The target is a DUF5680 domain-containing protein from Yersinia, possibly a single domain of it. The binding site is a patch of β-strands and adjoining loops, which a 91-residue minibinder faces with two helices.

Target sequence: MKRNFDNLERFLVKAKLATYAGQGDLASIKPALIGSKQLEFSENGMSYSDIYLGMNYFSGLEVVYEHGSPLWAMSYSGGVKTNSSNEDVKRIYSFLRKALKTISTDAPFRGSPFLIENDMSYSNNYCGDVQRFNGNESIKIDNREVYSLTYSGGILL

Starting binder: NFDASGMSGPEKKAMAKKIEARKAEIEKAMQALHTTNNKLREALMRVLESEDGGDNEEIARRLRKAMAEVQRPIDALKEELAALNKAKRAL

The two are predicted to dock like this:
């Protein structure tokens, strides 16, 4: 039975689309952790914060606050394989951004379950729902995995 | 073993278009198959976490069988996609 989380799911999609458009090198506010980047979005008493460290490999945390109290969080870590060329790294993250923009309220964590662009494919395998979830996303070039990321999270209260 | 050595420019262009159209069909099918697998995985985890019911082993067996049935077309489409990418590069 789905409890009353429809507003959270819609807010997550809106917040992630708004911050994905700003892309990683554009920090929206002064970050709370030295060396990190932080993106934020707020609407109607809800706020979203995404703070992360790293570049090719990265680790981060997304939090949704409702009226100033933490409601939901998702931790993540992942990145490109160390043997990837600079050109491949650019292609990988360009495709990842496109995949993440396919986020939907059915699973408002990462991108759609599967996408193709040229010789690249994106997959997102997950279990659970907005209350408690975990998942893994990956990108392959010619069936060779070049990027992977794990994530987990849920409702904090 | 795709061979483009006897193809004209217009023939290569037409084949590239057919390859991309088939890849779009594969993407749509794979999205549906992966979505189904995510839902089956969730159902299986709920059964495995349940302490109740003498039917849990049978239900889990059916769910694993369903996931295996979904995995077969996923694997087949992955092989087709690899072949299409190889054919596209040969053009």
């Amino acid at each position: 039975m789905k409890r009353n989380f429809d507003n959270l799911e819609r807010f997550l999609v809106k917040a992630k689309l708004a911050t994905y458009a700003g892309q990683g090198d554009l920090a929206s506010i002064k970050p709370a952790l030295i060396g990190s980047k932080q993106l934020e979005f707020s609407e109607n008493g809800m706020s979203y914060s995404d703070i992360y460290l790293g570049m090719n490999y990265f680790s981060g945390l997304e939090v949704v606050y409702e009226h100033g109290s933490p409601l939901w969080a998702m931790s993540y870590s992942g990145g490109v394989k160390t043997n990837s060329s600079n050109e491949d790294v650019k292609r990988i993250y360009s495709f990842l951004r496109k995949a993440l923009k396919t986020i939907s309220t059915d699973a408002p964590f990462r991108g759609s379950p599967f996408l193709i662009e040229n010789d690249m494919s994106y997959s997102n395998n997950y279990c659970g729902d907005v209350q408690r979830f975990n998942g893994n996303e990956s990108i392959k070039i010619d069936n060779r995995e070049v990027y992977s990321l794990t994530y987990s999270g849920g409702i904090l209260l | 073993n795709f061979d483009a050595s006897g193809m004209s420019g217009p023939e290569k262009k037409a084949m590239a278009k057919k390859i991309e159209a088939r890849k779009a069909e594969i993407e749509k099918a794979m999205q549906a198959l992966h979505t189904t697998n995510n839902k089956l995985r969730e159902a299986l985890m709920r059964v495995l976490e349940s302490e109740d019911g003498g039917d849990n082993e049978e239900i889990a067996r059916r769910l694993r069988k369903a996931m295996a049935e979904v995995q077969r077309p996923i694997d087949a489409l992955k092989e087709e996609l690899a072949a299409l990418n190889k054919a596209k590069r040969a053009l």

Every structure and outcome here is computed, and none has been checked by experiment. Each design makes one substitution in the baseline, the best binder so far. All the target residues discussed are numbered above 100, and lower numbers belong to the binder.

What happens with L81M? In helix 2, L81 rests against the target's I116.

Prediction: A large loss, and the model cannot place the binder reliably. Branched leucine may fit against I116 in a way that flexible methionine cannot.

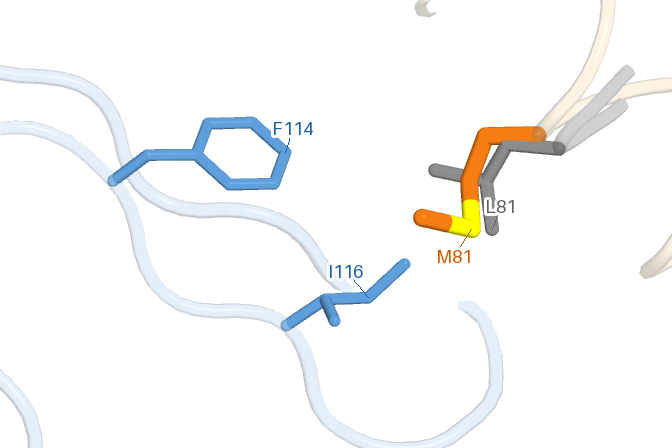
L81M beside target F114 and I116, with the old side chain gray, the new one orange and target residues blue. Each close-up shows one of several predicted models, with close polar atoms joined by dashes; the discussion ignores those that don't recur across predictions.

How does N38V fare? N38, in helix 1, touches Y126 and hydrogen-bonds to its backbone.

Prediction: It ranks far worse, with no dependable binding geometry. Valine's side chain cannot hydrogen-bond, which probably leaves the target's backbone without a partner.

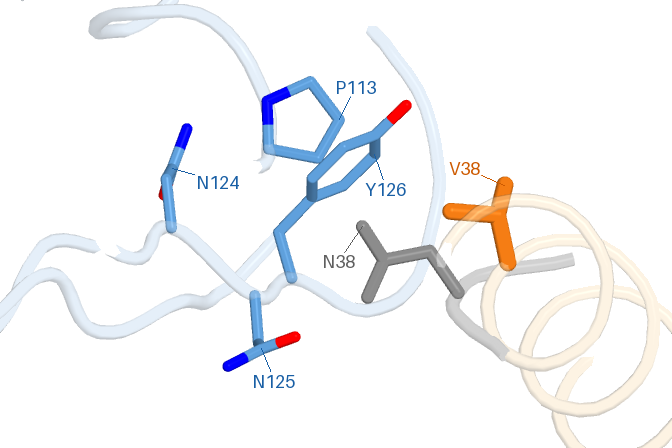
N38V with target P113, N124, N125 and Y126.

What does H34R do? The helix 1 histidine lies against P113 and F114.

Prediction: The design underperforms badly in silico, and its placement is uncertain. A compact ring likely suits these two target rings better than a long, charged chain does.

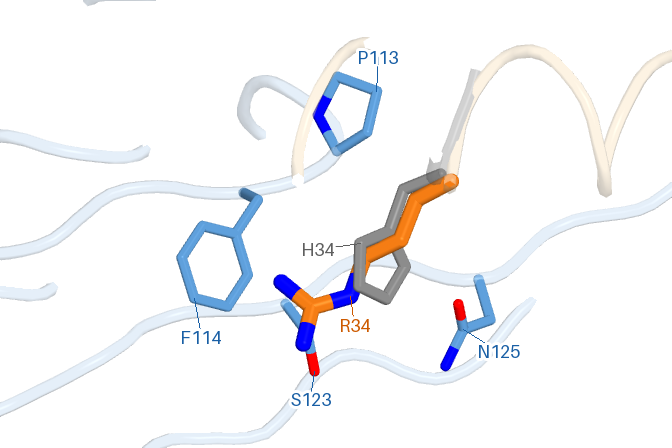
H34R, overlaid on the baseline's pose, with target P113, F114, S123 and N125.

What about K23T? From helix 1, K23 donates a hydrogen bond to the backbone of N118.

Prediction: This design is much less likely to bind, by the model, and no convincing complex forms. Threonine is presumably too short to reach that loop.

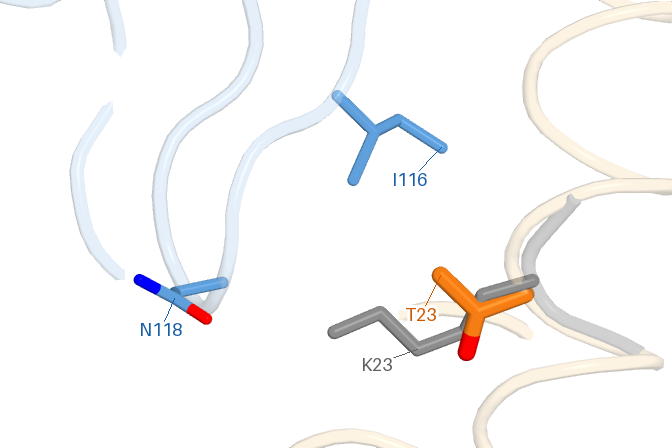
K23T, overlaid on the baseline's pose, with target I116 and N118.

How does N85V compare? N85, in helix 2, only grazes N118, D119 and D142.

Prediction: It ranks far worse and has no trustworthy pose. Such light contacts hardly explain the drop, though hydrophobic valine may suit these polar loops poorly.

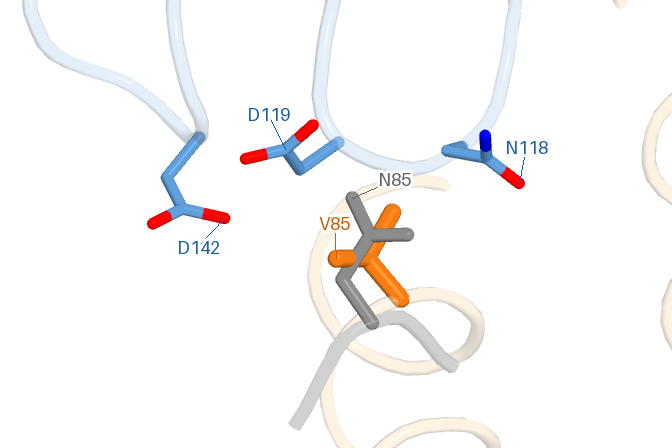
N85V near target N118, D119 and D142.

What follows from Q31Y? In helix 1, Q31 leans on F114 and hydrogen-bonds to its backbone.

Prediction: The design ranks better, and Q31Y enters the baseline. Tyrosine gives up the hydrogen bond and settles against S112 and P113. Aromatic rings pair well with proline, which may account for the gain.

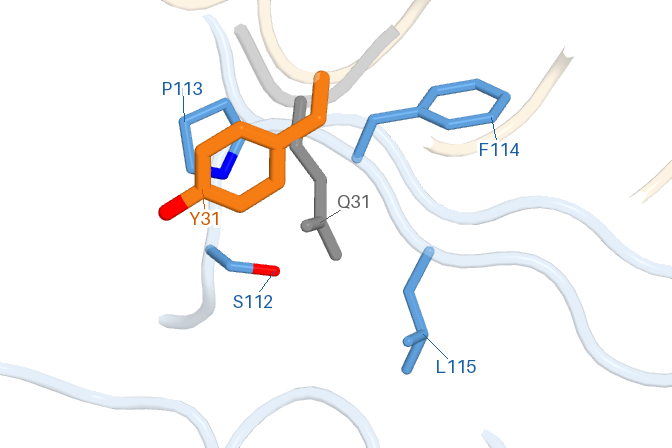
Q31Y with target S112, P113, F114 and L115.

What is the effect of N85A? In the new baseline, N85 contacts D119 and hydrogen-bonds to D142.

Prediction: A large predicted loss. Alanine only skims both aspartates, although L81 picks up contact with F114. As with valine, a small nonpolar side chain seems a poor match for this acidic patch.

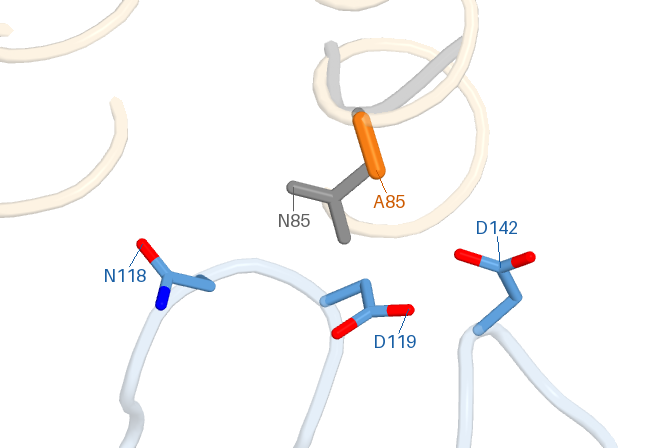
N85A near target N118, D119 and D142.

Where does K78D rank? K78, in helix 2, sits close to another positive charge, the target's K140.

Prediction: It outperforms the baseline in silico and is carried forward. D78 forms a salt bridge with K140, while A82 meets D142 and N85 loses its hydrogen bond to that residue. Relief of charge repulsion is a likely cause.

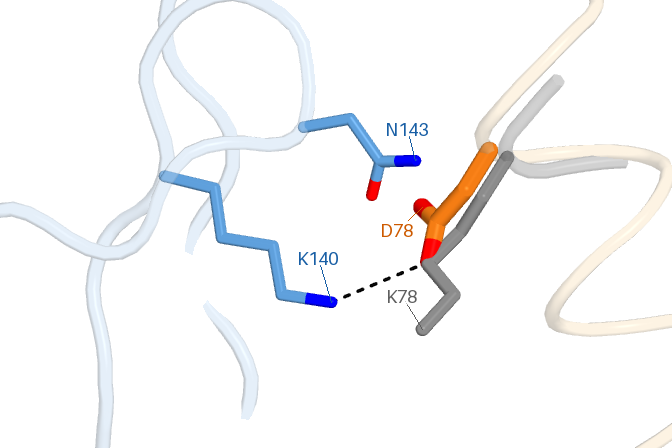
K78D with target K140 and N143.

What does E79Y bring? E79, in helix 2, makes only glancing contact with N143.

Prediction: The ranking holds steady, so E79 stays. Tyrosine likewise just brushes N143, and elsewhere E49 pairs with R132. Position 79 is probably too peripheral to matter much.

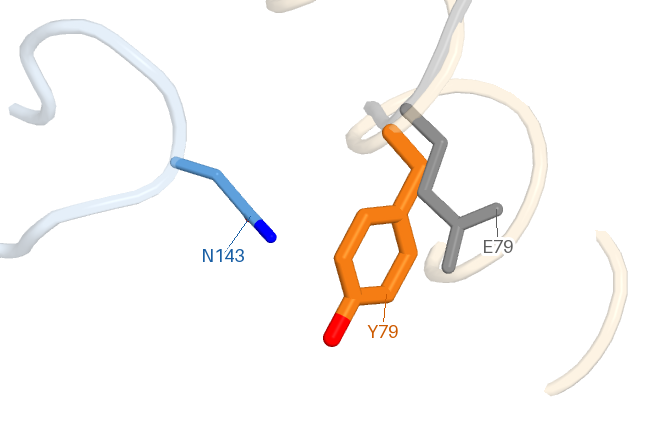
E79Y beside target N143.

How does the model treat D78T? D78 is the salt-bridge partner of K140.

Prediction: About even, and the baseline keeps D78. Threonine loses the bridge and touches N143 instead. This suggests that K78D helps mainly by removing lysine, although the new contact could be compensating.

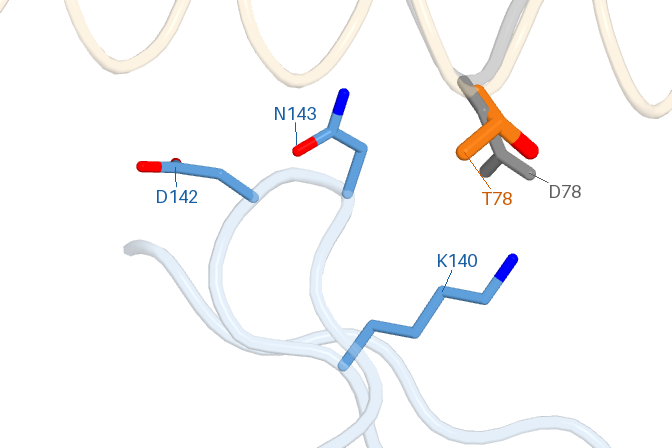
D78T with target K140, D142 and N143.

What comes of A82V? In helix 2, A82 sits against D142.

Prediction: No clear gain or loss, so alanine remains. Valine reaches both D142 and N143, and R41 gains a hydrogen bond to the Y126 backbone. There appears to be room for extra bulk but little reward for it.

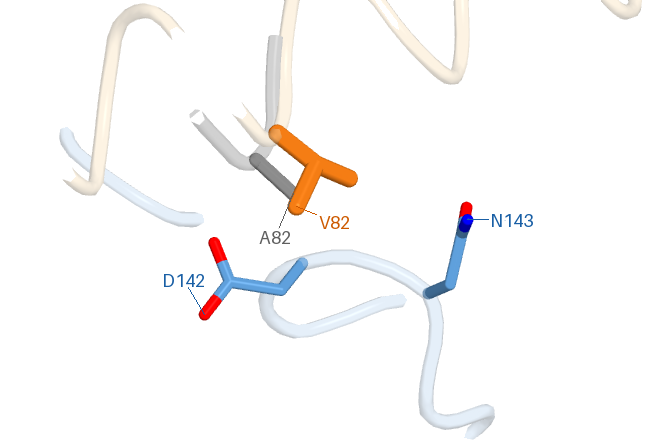
A82V beside target D142 and N143.

And Y31F? The baseline's Y31 lies against P113.

Prediction: The two rank alike, and tyrosine is retained. Phenylalanine keeps the proline contact, implying that the ring matters more than the hydroxyl.

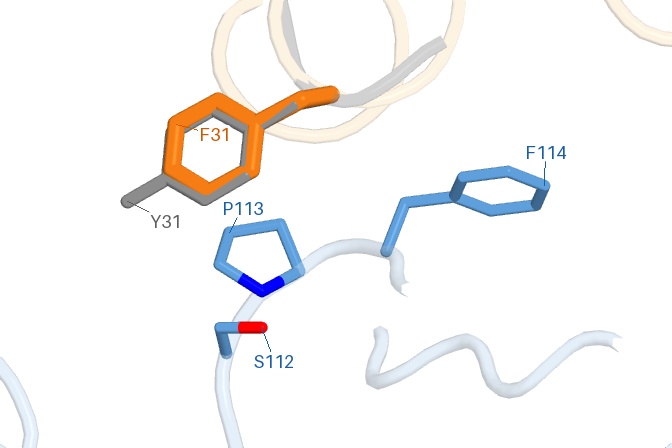
Y31F with target S112, P113 and F114.

How does N38S perform? N38 now hydrogen-bonds to the backbones of N124 and Y126 and nestles against N125 and Y126.

Prediction: It is level with the baseline and is not adopted. Serine preserves the Y126 bond. Elsewhere, H34 touches S123, N37 hydrogen-bonds to N125, and R41 does so to N136. Set beside valine's loss, this suggests that position 38 needs a polar group for the target's backbone.

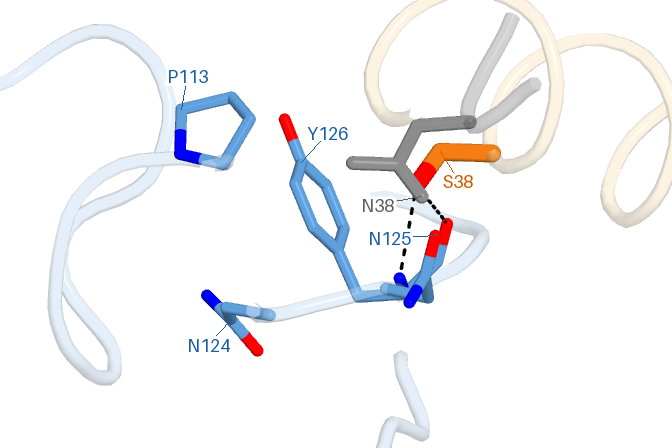
N38S with target P113, N124, N125 and Y126.

What results from E27Y? In helix 1, E27 contacts L115 and I116 and hydrogen-bonds to the I116 backbone.

Prediction: Essentially unchanged, leaving E27 in place. Tyrosine loses the bond but spans F114, L115 and I116, while K23 gains contact with I116 and Y31 with F114. Broader nonpolar contact may offset the missing bond.

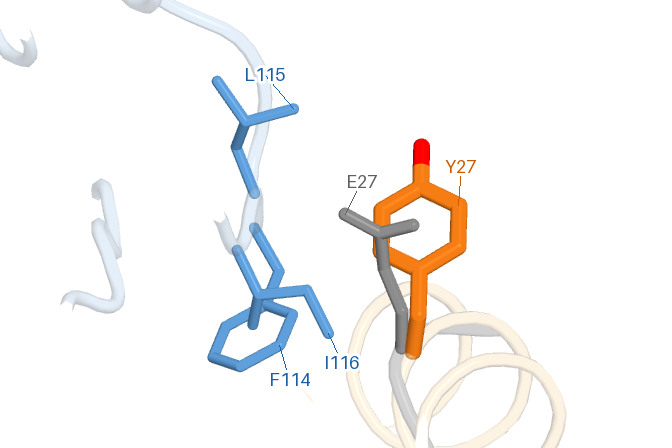
E27Y with target F114, L115 and I116.

What happens with E42T? E42, in helix 1, hydrogen-bonds to the backbone of G128.

Prediction: The substitution is predicted to improve binding and joins the baseline. Threonine keeps the bond and also fits snugly against G128. M45 now touches R132, and salt bridges link R46 to D129 and E49 to R132, though N38 loses contact with N125. A shorter, neutral side chain may let the helix settle against this loop, with less negative charge near D129.

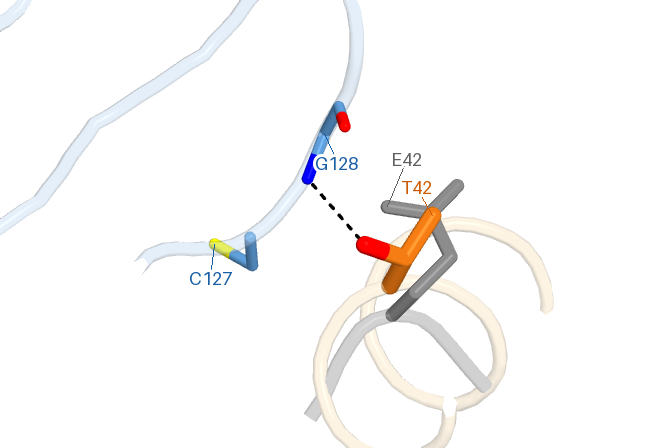
E42T beside target C127 and G128.

How does N85R fare? In this baseline, N85 rests against D119.

Prediction: It roughly ties, so N85 stays. Arginine keeps the D119 contact and hydrogen-bonds to S121 and to the backbones of N118 and M120. K23 gains contact with I116, while A82 loses D142. Given the valine and alanine results, polarity seems to be what counts here, and the cost of ordering a long side chain may cancel the extra bonds.

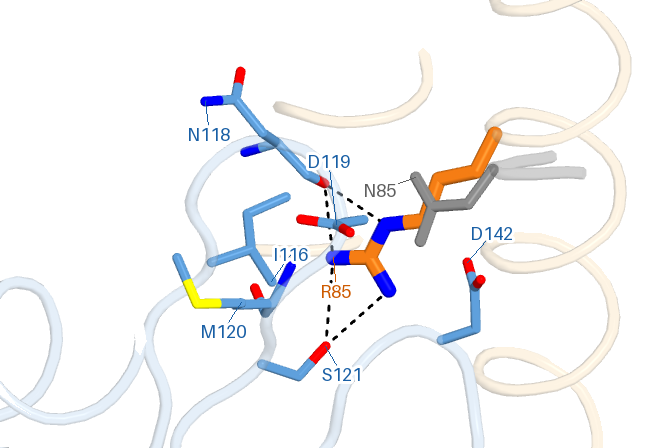
N85R with target N118, D119, M120, S121 and D142.

The best design overall is Q31Y+E42T+K78D. It ranks far better than the start, and its interface is modelled with confidence.

Final binder: NFDASGMSGPEKKAMAKKIEARKAEIEKAMYALHTTNNKLRTALMRVLESEDGGDNEEIARRLRKAMAEVQRPIDALDEELAALNKAKRAL

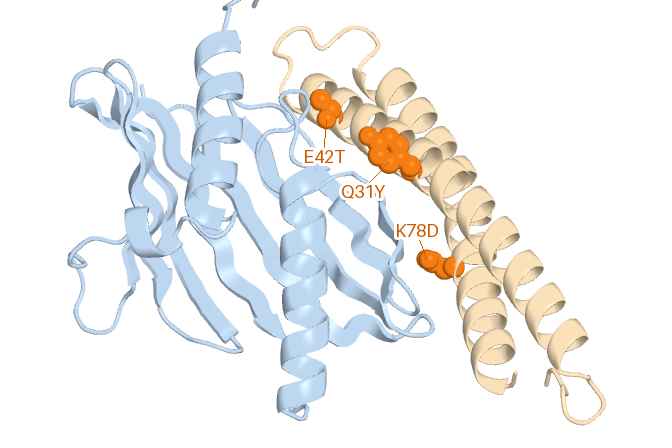
The final complex, with the target pale blue, the binder pale orange and the side chains of Q31Y+E42T+K78D as orange spheres.

Against this target, the predictions favor a helix 1 whose side chains hydrogen-bond to exposed backbone: a long lysine at 23 for N118, asparagine or serine at 38 for Y126, and a compact threonine at 42 for G128. They also favor covering the target's nonpolar stretch, with an aromatic ring at 31 on P113, M30 and H34 on F114, and L81 on I116. Position 27 accepts either glutamate or tyrosine.

Around that core, the preferred design complements the target's charges, pairing R46 with D129, E49 with R132 and R89 with D142. Position 78 does best with an acidic or small polar residue and 85 with a polar one, while 79 and 82 show some latitude. The model's results argue against a positive charge facing K140, small nonpolar residues at 85, valine at 38, threonine at 23, arginine at 34 and even the conservative-looking methionine at 81.